# Side-chain changes in an antibody Fv directed at an ACT domain-containing protein

An arginine on a loop, just past a short helical stretch rich in hydrophobic residues, is the most distinctive feature of this site. The target is an ACT domain-containing protein from Halanaerobiaceae, and the binder is an antibody Fv. All structures and binding outcomes described here are computed, not measured.

Target sequence: MTGEQLTLRLLEDRFAICKTDNNLPIPIWILGSRDFYSITRTEEEMSIIVKESSAPQDVEKEVGWRAFKIEGILDFSQTGILSSLSGLLAAEGLPVFVVSTYNTDYIFIKEKDLEKARKVLSTSYNILN

Starting Fv: VH: QVQLQQSGADLVRPGASVKLSCTASGFTIADYYIHWVKQRPEQGLEWIGRIVAQAGSTKYAPKFQDKATLTADTSSNTAYLQLSSLTSEDTAVYYCGREWYSISWGQGTTLTVSS VL: DIVMTQSQKLMSTSVGDRVSITCKASQIINYNLAWYQQKPGQSPKPLIYLADDRYTGVPDRFTGSGSGTDFTLTINNVQSDDLADYFCLQLFSYRLTFGAGTKLELK

Numbering is sequential along each chain. Residues labelled VH or VL belong to the antibody, and all others to the target.

In the starting model, the target's Arg34 forms salt bridges with VL Asp52 and Asp53 and lies against VL Tyr31. The helical stretch from Ile28 to Ser33 meets CDR-H3 and all three VL loops. On one flank, VH covers Asn23, Leu24 and Pro25; on the other, VL reaches Ser54, Ala55, Pro56 and Asp58. Each mutant is compared with the parent sequence, the best design up to that point.

## VH Ile34 to Met and VH Ser57 to Asp

These changes are predicted to be neutral, and the parent sequence stays. VH position 34, in CDR-H1, makes no sustained target contact with either side chain. In CDR-H2, VH Asp57 rests against Leu24, which the serine only grazes, but a carboxylate probably has little to offer a leucine.

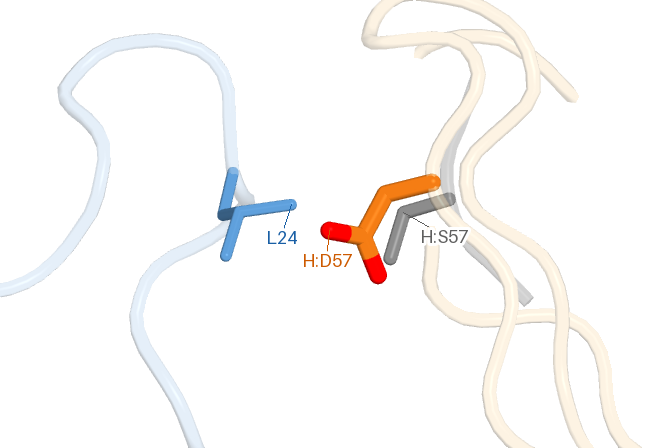
VH Ser57 to Asp beside target Leu24, with the old side chain in gray, the new one in orange and the target in blue. In every panel, a dashed line is a polar contact in that particular model; a bond that most other predictions lack is treated as absent in the text.

## VH Ala30 to Ser and VH Ser57 to Asp

The modelled interaction is essentially unchanged, so neither change is kept. VH position 30, in CDR-H1, stays off the interface. VH Asp57 again meets Leu24, while VH Ala55 loses Asn23, suggesting that this edge tolerates small rearrangements.

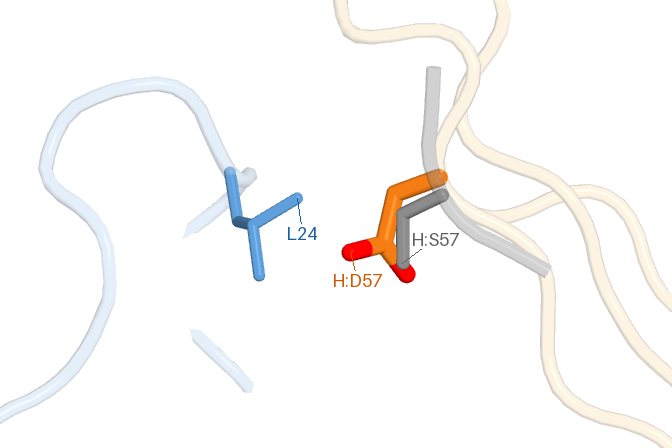
VH Ser57 to Asp, shown with target Leu24.

## VH Val52 to Ile and VL Asn32 to Tyr

This mutant is expected to be a much weaker binder and is set aside. It yields no reliable binding mode, so its contacts are unknown. In the parent sequence, VH Val52 of CDR-H2 covers Leu24 and Pro25, and VL Asn32 of CDR-L1 hydrogen-bonds to the backbone of Trp29 and Gly32. Both replacements add bulk, and the tyrosine in particular may not fit so near the helix.

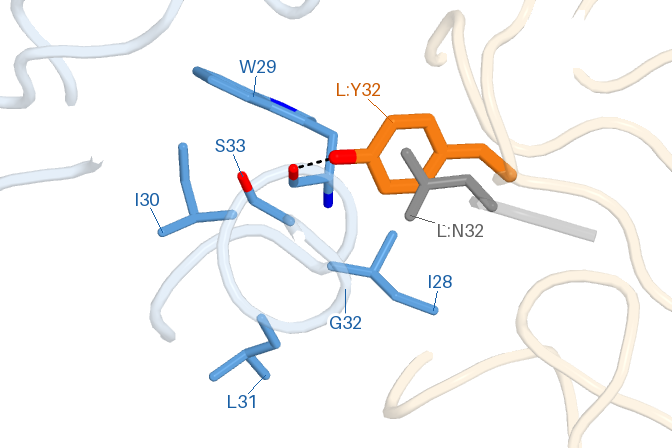
VL Asn32 to Tyr beside target residues Ile28 to Ser33.

## VL Tyr31 to Asn and VL Asn32 to Asp

The calculation strongly disfavors this CDR-L1 pair, which is dropped. The mutant cannot be placed on the target with confidence. It gives up the VL Tyr31 ring that lies over Gly32 and Arg34, and swaps the amide of VL Asn32 for a carboxylate unable to donate hydrogen bonds to backbone carbonyls. Either could be responsible.

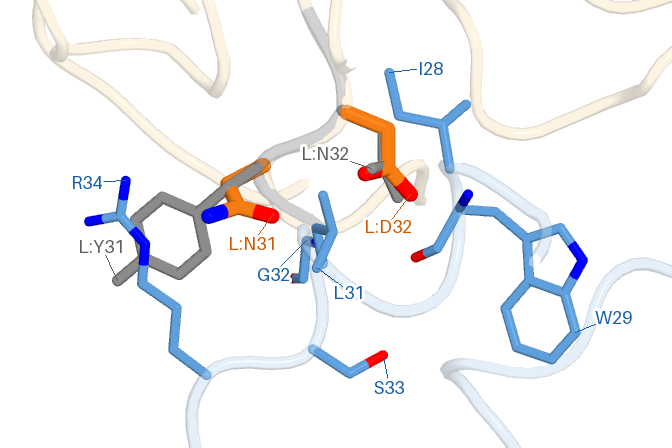
VL Tyr31 to Asn and VL Asn32 to Asp, overlaid on the parent pose near target Trp29, Gly32 and Arg34.

## VH Ser57 to Glu and VL Arg95 to Pro

The modelled interaction gets weaker, and the parent sequence stands. VH Glu57 only brushes Leu24, like the serine, and VL position 95 has no lasting target contact either way. However, VL Tyr94 loses Asp58 and VH Ala55 loses Asn23. The proline may reshape CDR-L3 and displace the neighboring tyrosine.

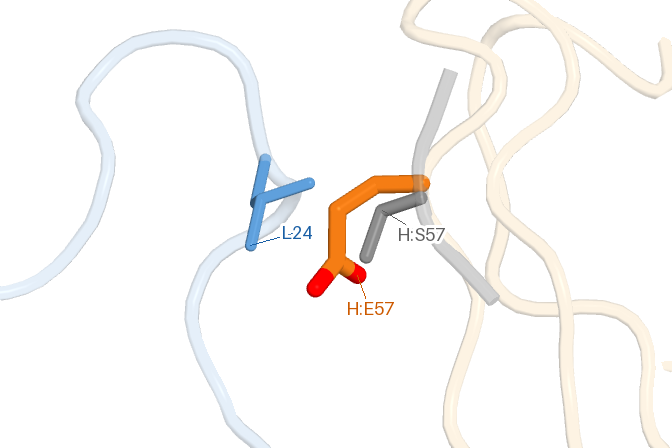
VH Ser57 to Glu next to target Leu24.

## VH Tyr101 to Leu and VL Asn30 to His

This pair is predicted to be beneficial and becomes the parent sequence. In CDR-L1, VL His30 keeps the asparagine's contact with Ser54, reaches Ser33 and hydrogen-bonds to the Ser53 backbone; a polar ring plausibly suits this serine-rich patch. In CDR-H3, VH Leu101 only skims Ile28 and Leu31, whereas the tyrosine rests on Leu31.

Elsewhere, VL Ser93 gains a hydrogen bond to Asp58, while VH Glu99 and VL Asn32 lose theirs to the helix backbone. With so much shifting, neither change can be credited alone.

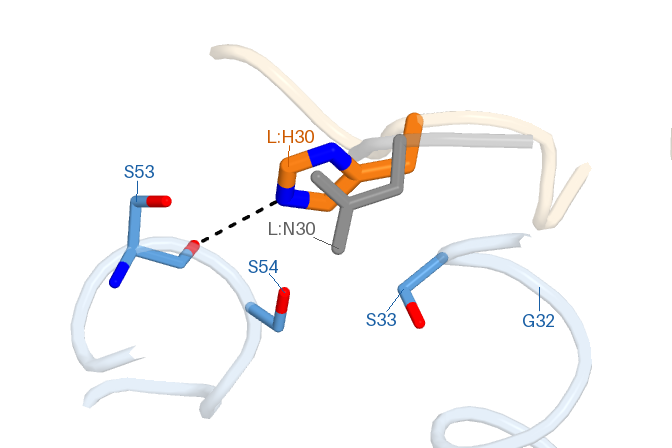
VL Asn30 to His among target Gly32, Ser33, Ser53 and Ser54.

## VH Tyr32 to His and VH Ser102 to Lys

A much weaker binder is expected, and the mutant is discarded. Before and after, VH position 32 in CDR-H1 only grazes Pro25, and VH position 102 in CDR-H3 only grazes Ile28. VL His30 loses Ser33 and VL Leu91 gains Ile28, but these small shifts do not explain so large a decline.

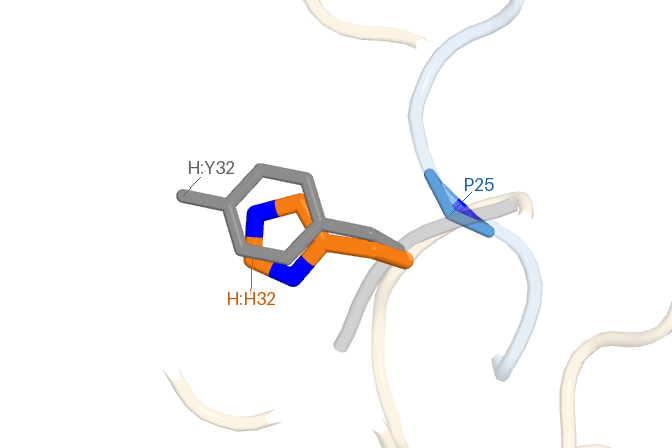
VH Tyr32 to His near target Pro25.

## VH Leu101 to Pro and VL Tyr94 to Arg

These changes are predicted to be strongly deleterious and are not retained. VL Tyr94 of CDR-L3 lies against Asp58, but the arginine hardly reaches Asp58 or Trp29 and forms no salt bridge. VH Lys59 pairs with Asp58 instead. VH Pro101 remains marginal to the helix but may constrain CDR-H3. A nearby opposite charge does not guarantee an ion pair.

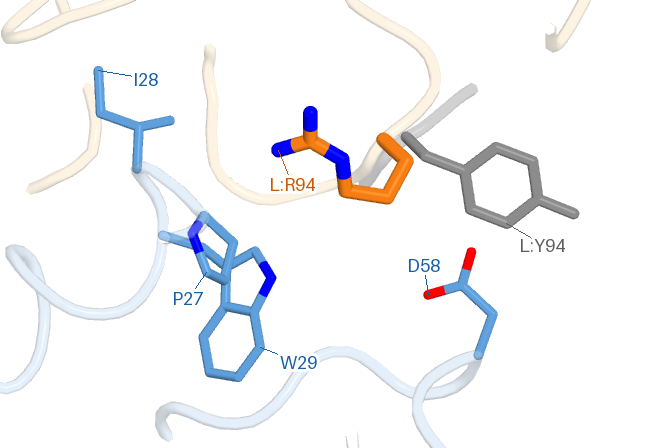
VL Tyr94 to Arg with target Pro27, Ile28, Trp29 and Asp58.

## VH Tyr33 to Ala and VL Tyr31 to Asp

The modelled interaction gets far weaker, leaving the parent sequence in place. No dependable pose emerges. In the parent sequence, VH Tyr33 of CDR-H1 lies on Pro25 and hydrogen-bonds to its backbone, while VL Tyr31 covers Gly32 and Arg34 and shares a main-chain hydrogen bond with Gly32. Removing both rings probably strips support from separate parts of the site.

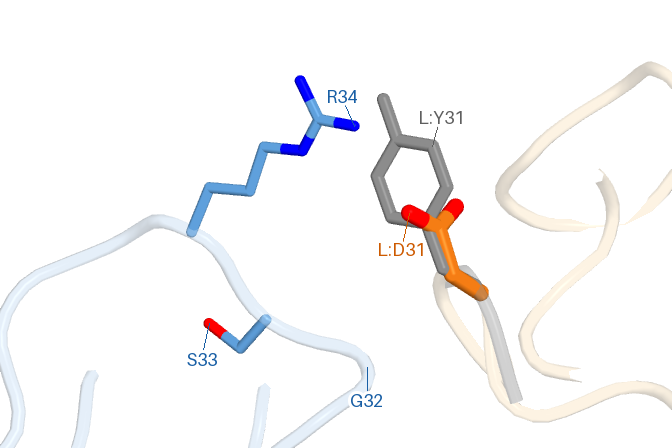
VL Tyr31 to Asp facing target Gly32, Ser33 and Arg34.

## VL Leu50 to Ala and VL Leu91 to Phe

This mutant is heavily disfavored by the calculation and is not kept. In CDR-L2, VL Ala50 preserves the leucine's contact with Leu31 and its backbone hydrogen bond to Arg34. In CDR-L3, VL Phe91 presses on Ile28 and Trp29, which the leucine scarcely reaches. VL His30 loses Ser33, and VL Tyr31 loses its bond to Gly32. The alanine may bury too little of Leu31, or the phenylalanine may crowd the helix.

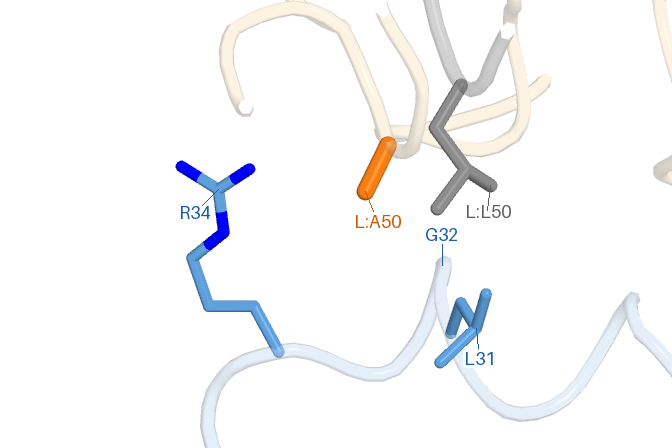
VL Leu50 to Ala alongside target Leu31, Gly32 and Arg34.

## VH Trp100 to Met and VL Tyr31 to Glu

Predicted binding is much weaker, so the parent sequence remains. The model finds no convincing placement. VH Trp100 has only slight contact with Ile28, though it could help shape CDR-H3. VL Glu31 offers a charge complementary to Arg34 but lacks the tyrosine's flat surface, which may matter more.

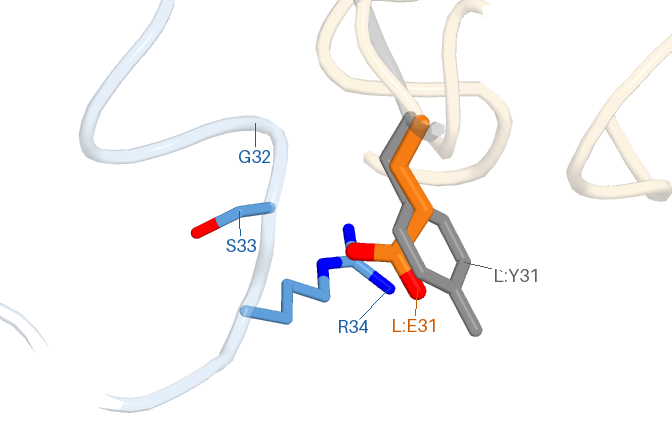
VL Tyr31 to Glu, superimposed on the parent pose with target Gly32, Ser33 and Arg34.

## VH Leu101 to Ile and VL His30 to Ser

The calculation is indifferent to this pair, and it is not adopted. VH Ile101 settles against Leu31. VL Ser30 gives up the histidine's contacts with Ser33 and Ser53 but hydrogen-bonds to Ser54 and the Gly32 backbone. The patch seems to accept different polar partners, although one change could be offsetting the other.

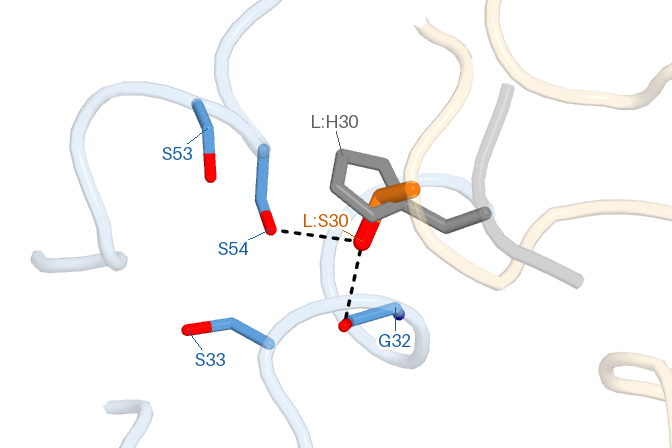
VL His30 to Ser amid target Gly32, Ser33, Ser53 and Ser54.

## VL Tyr31 to Glu and VL Asp52 to Arg

This mutant is expected to be a far weaker binder and is rejected. VL Glu31 forms a salt bridge with Arg34 but loses the tyrosine's hold on Gly32. In CDR-L2, the VL Asp52 salt bridge gives way to a positive charge close to Arg34. Repulsion and the missing ring probably outweigh the new ion pair.

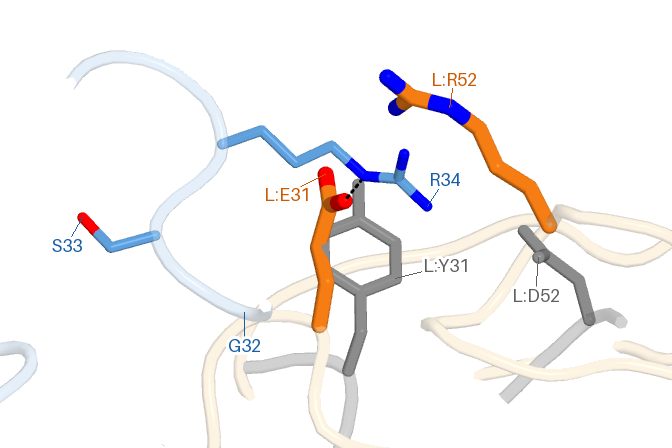
VL Tyr31 to Glu and VL Asp52 to Arg around target Gly32, Ser33 and Arg34.

## VH Tyr33 to Phe and VH Leu101 to Pro

The pair is predicted to be deleterious and is not carried forward. VH Phe33 still lies on Pro25 but, lacking the hydroxyl, loses the hydrogen bond to its backbone. VH Pro101 remains peripheral, VH Trp100 gains Ile26 and Ile28, and VH Ala55 leaves Asn23 and Leu24. The missing hydroxyl and the proline are both plausible causes.

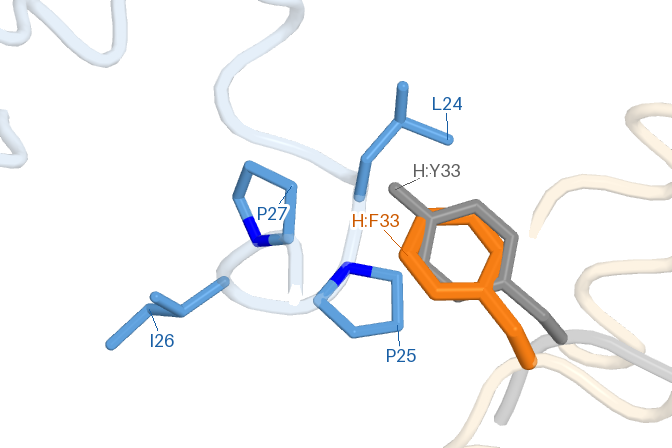
VH Tyr33 to Phe beside target residues Leu24 to Pro27.

## VH Tyr32 to Ser and VH Leu101 to Tyr

The calculation disfavors this mutant, so the parent sequence is retained. VH Ser32, like the tyrosine, only brushes Pro25. The restored VH Tyr101 regains Leu31, but CDR-L1 loses contacts with Gly32 and Ser33. The larger residue may shift the helix against VL, or VH Tyr32 may have a supporting role within the antibody.

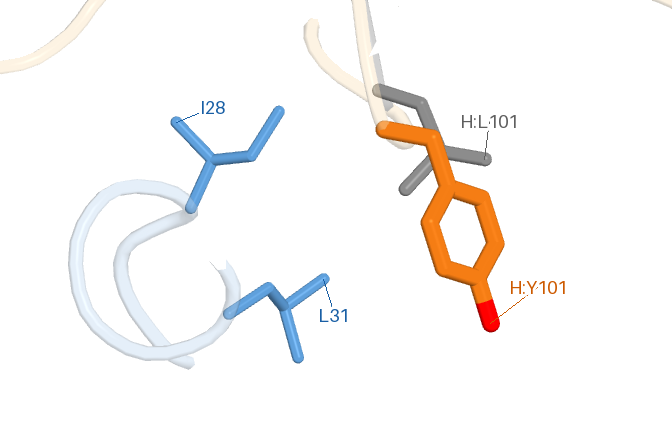
VH Leu101 to Tyr with target Ile28 and Leu31.

## VH Gln54 to Lys and VL Leu50 to Tyr

This mutant is expected to be a stronger binder and becomes the parent sequence. VL Tyr50 keeps the leucine's contacts with Leu31 and Arg34, extends over Gly32 and hydrogen-bonds to the Ile28 backbone. VL Leu91 also closes on Ile28. Glycine leaves room for a ring to approach the helix, making the tyrosine the likelier contributor, though it is not tested alone. In CDR-H2, VH Lys54 only grazes Asn23, as the glutamine does.

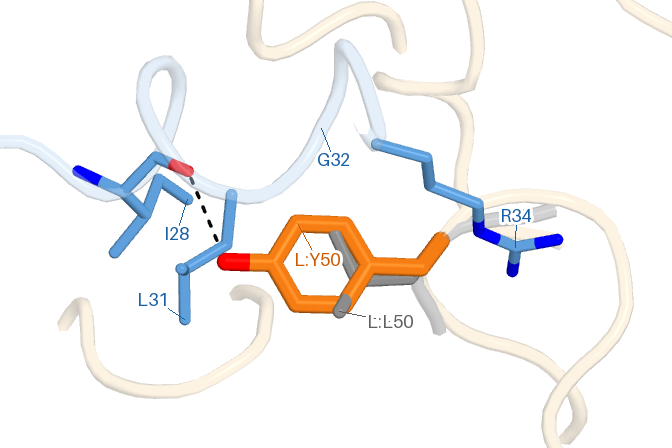
VL Leu50 to Tyr against target Ile28, Leu31, Gly32 and Arg34.

## The resulting design

The best design overall carries VH Gln54 to Lys, VH Tyr101 to Leu, VL Asn30 to His and VL Leu50 to Tyr. It is predicted to be a much stronger binder than the starting Fv, with moderate confidence in the modelled interface.

Final Fv: VH: QVQLQQSGADLVRPGASVKLSCTASGFTIADYYIHWVKQRPEQGLEWIGRIVAKAGSTKYAPKFQDKATLTADTSSNTAYLQLSSLTSEDTAVYYCGREWLSISWGQGTTLTVSS VL: DIVMTQSQKLMSTSVGDRVSITCKASQIIHYNLAWYQQKPGQSPKPLIYYADDRYTGVPDRFTGSGSGTDFTLTINNVQSDDLADYFCLQLFSYRLTFGAGTKLELK

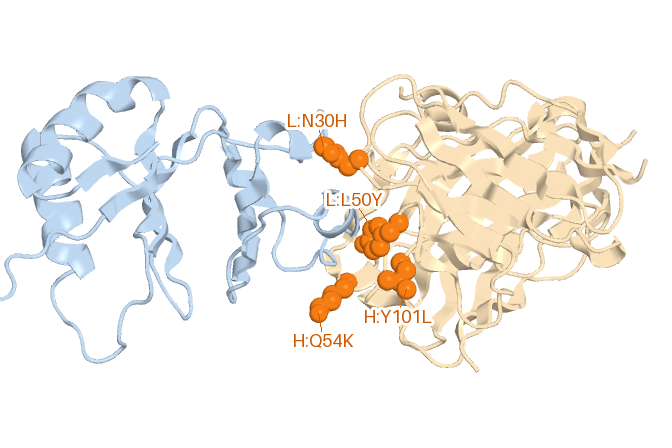
The final complex, with the target in pale blue, the Fv in pale orange and side chains that differ from the start as orange spheres.

## What the target asks of a binder

Because the changes come in pairs, preferences at single positions are inferences. Around the helix and Arg34, the predictions favor tyrosines at VL 31 and 50, a compact amide at VL 32, and aspartates at VL 52 and 53. On the VH flank, they favor Tyr33 and Val52 over the target's Pro25, with an aliphatic residue at VH 101 near Leu31. On the other flank, a polar histidine or serine at VL 30 suits Ser54, while VL Phe92 covers Ser54 to Pro56 and VL Ser93 and Tyr94 meet Asp58.

The predictions argue against trading VL Tyr31 for an acid or small amide, placing positive charge beside Arg34, and putting proline at VH 101 or VL 95. Extra bulk at VL 32 or 91 appears only in disfavored mutants, as do replacements of VH Tyr32 and Trp100, despite their slight target contact. What they favor overall is aromatic coverage combined with hydrogen bonds to the target's exposed backbone, with the acidic partners of Arg34 left intact.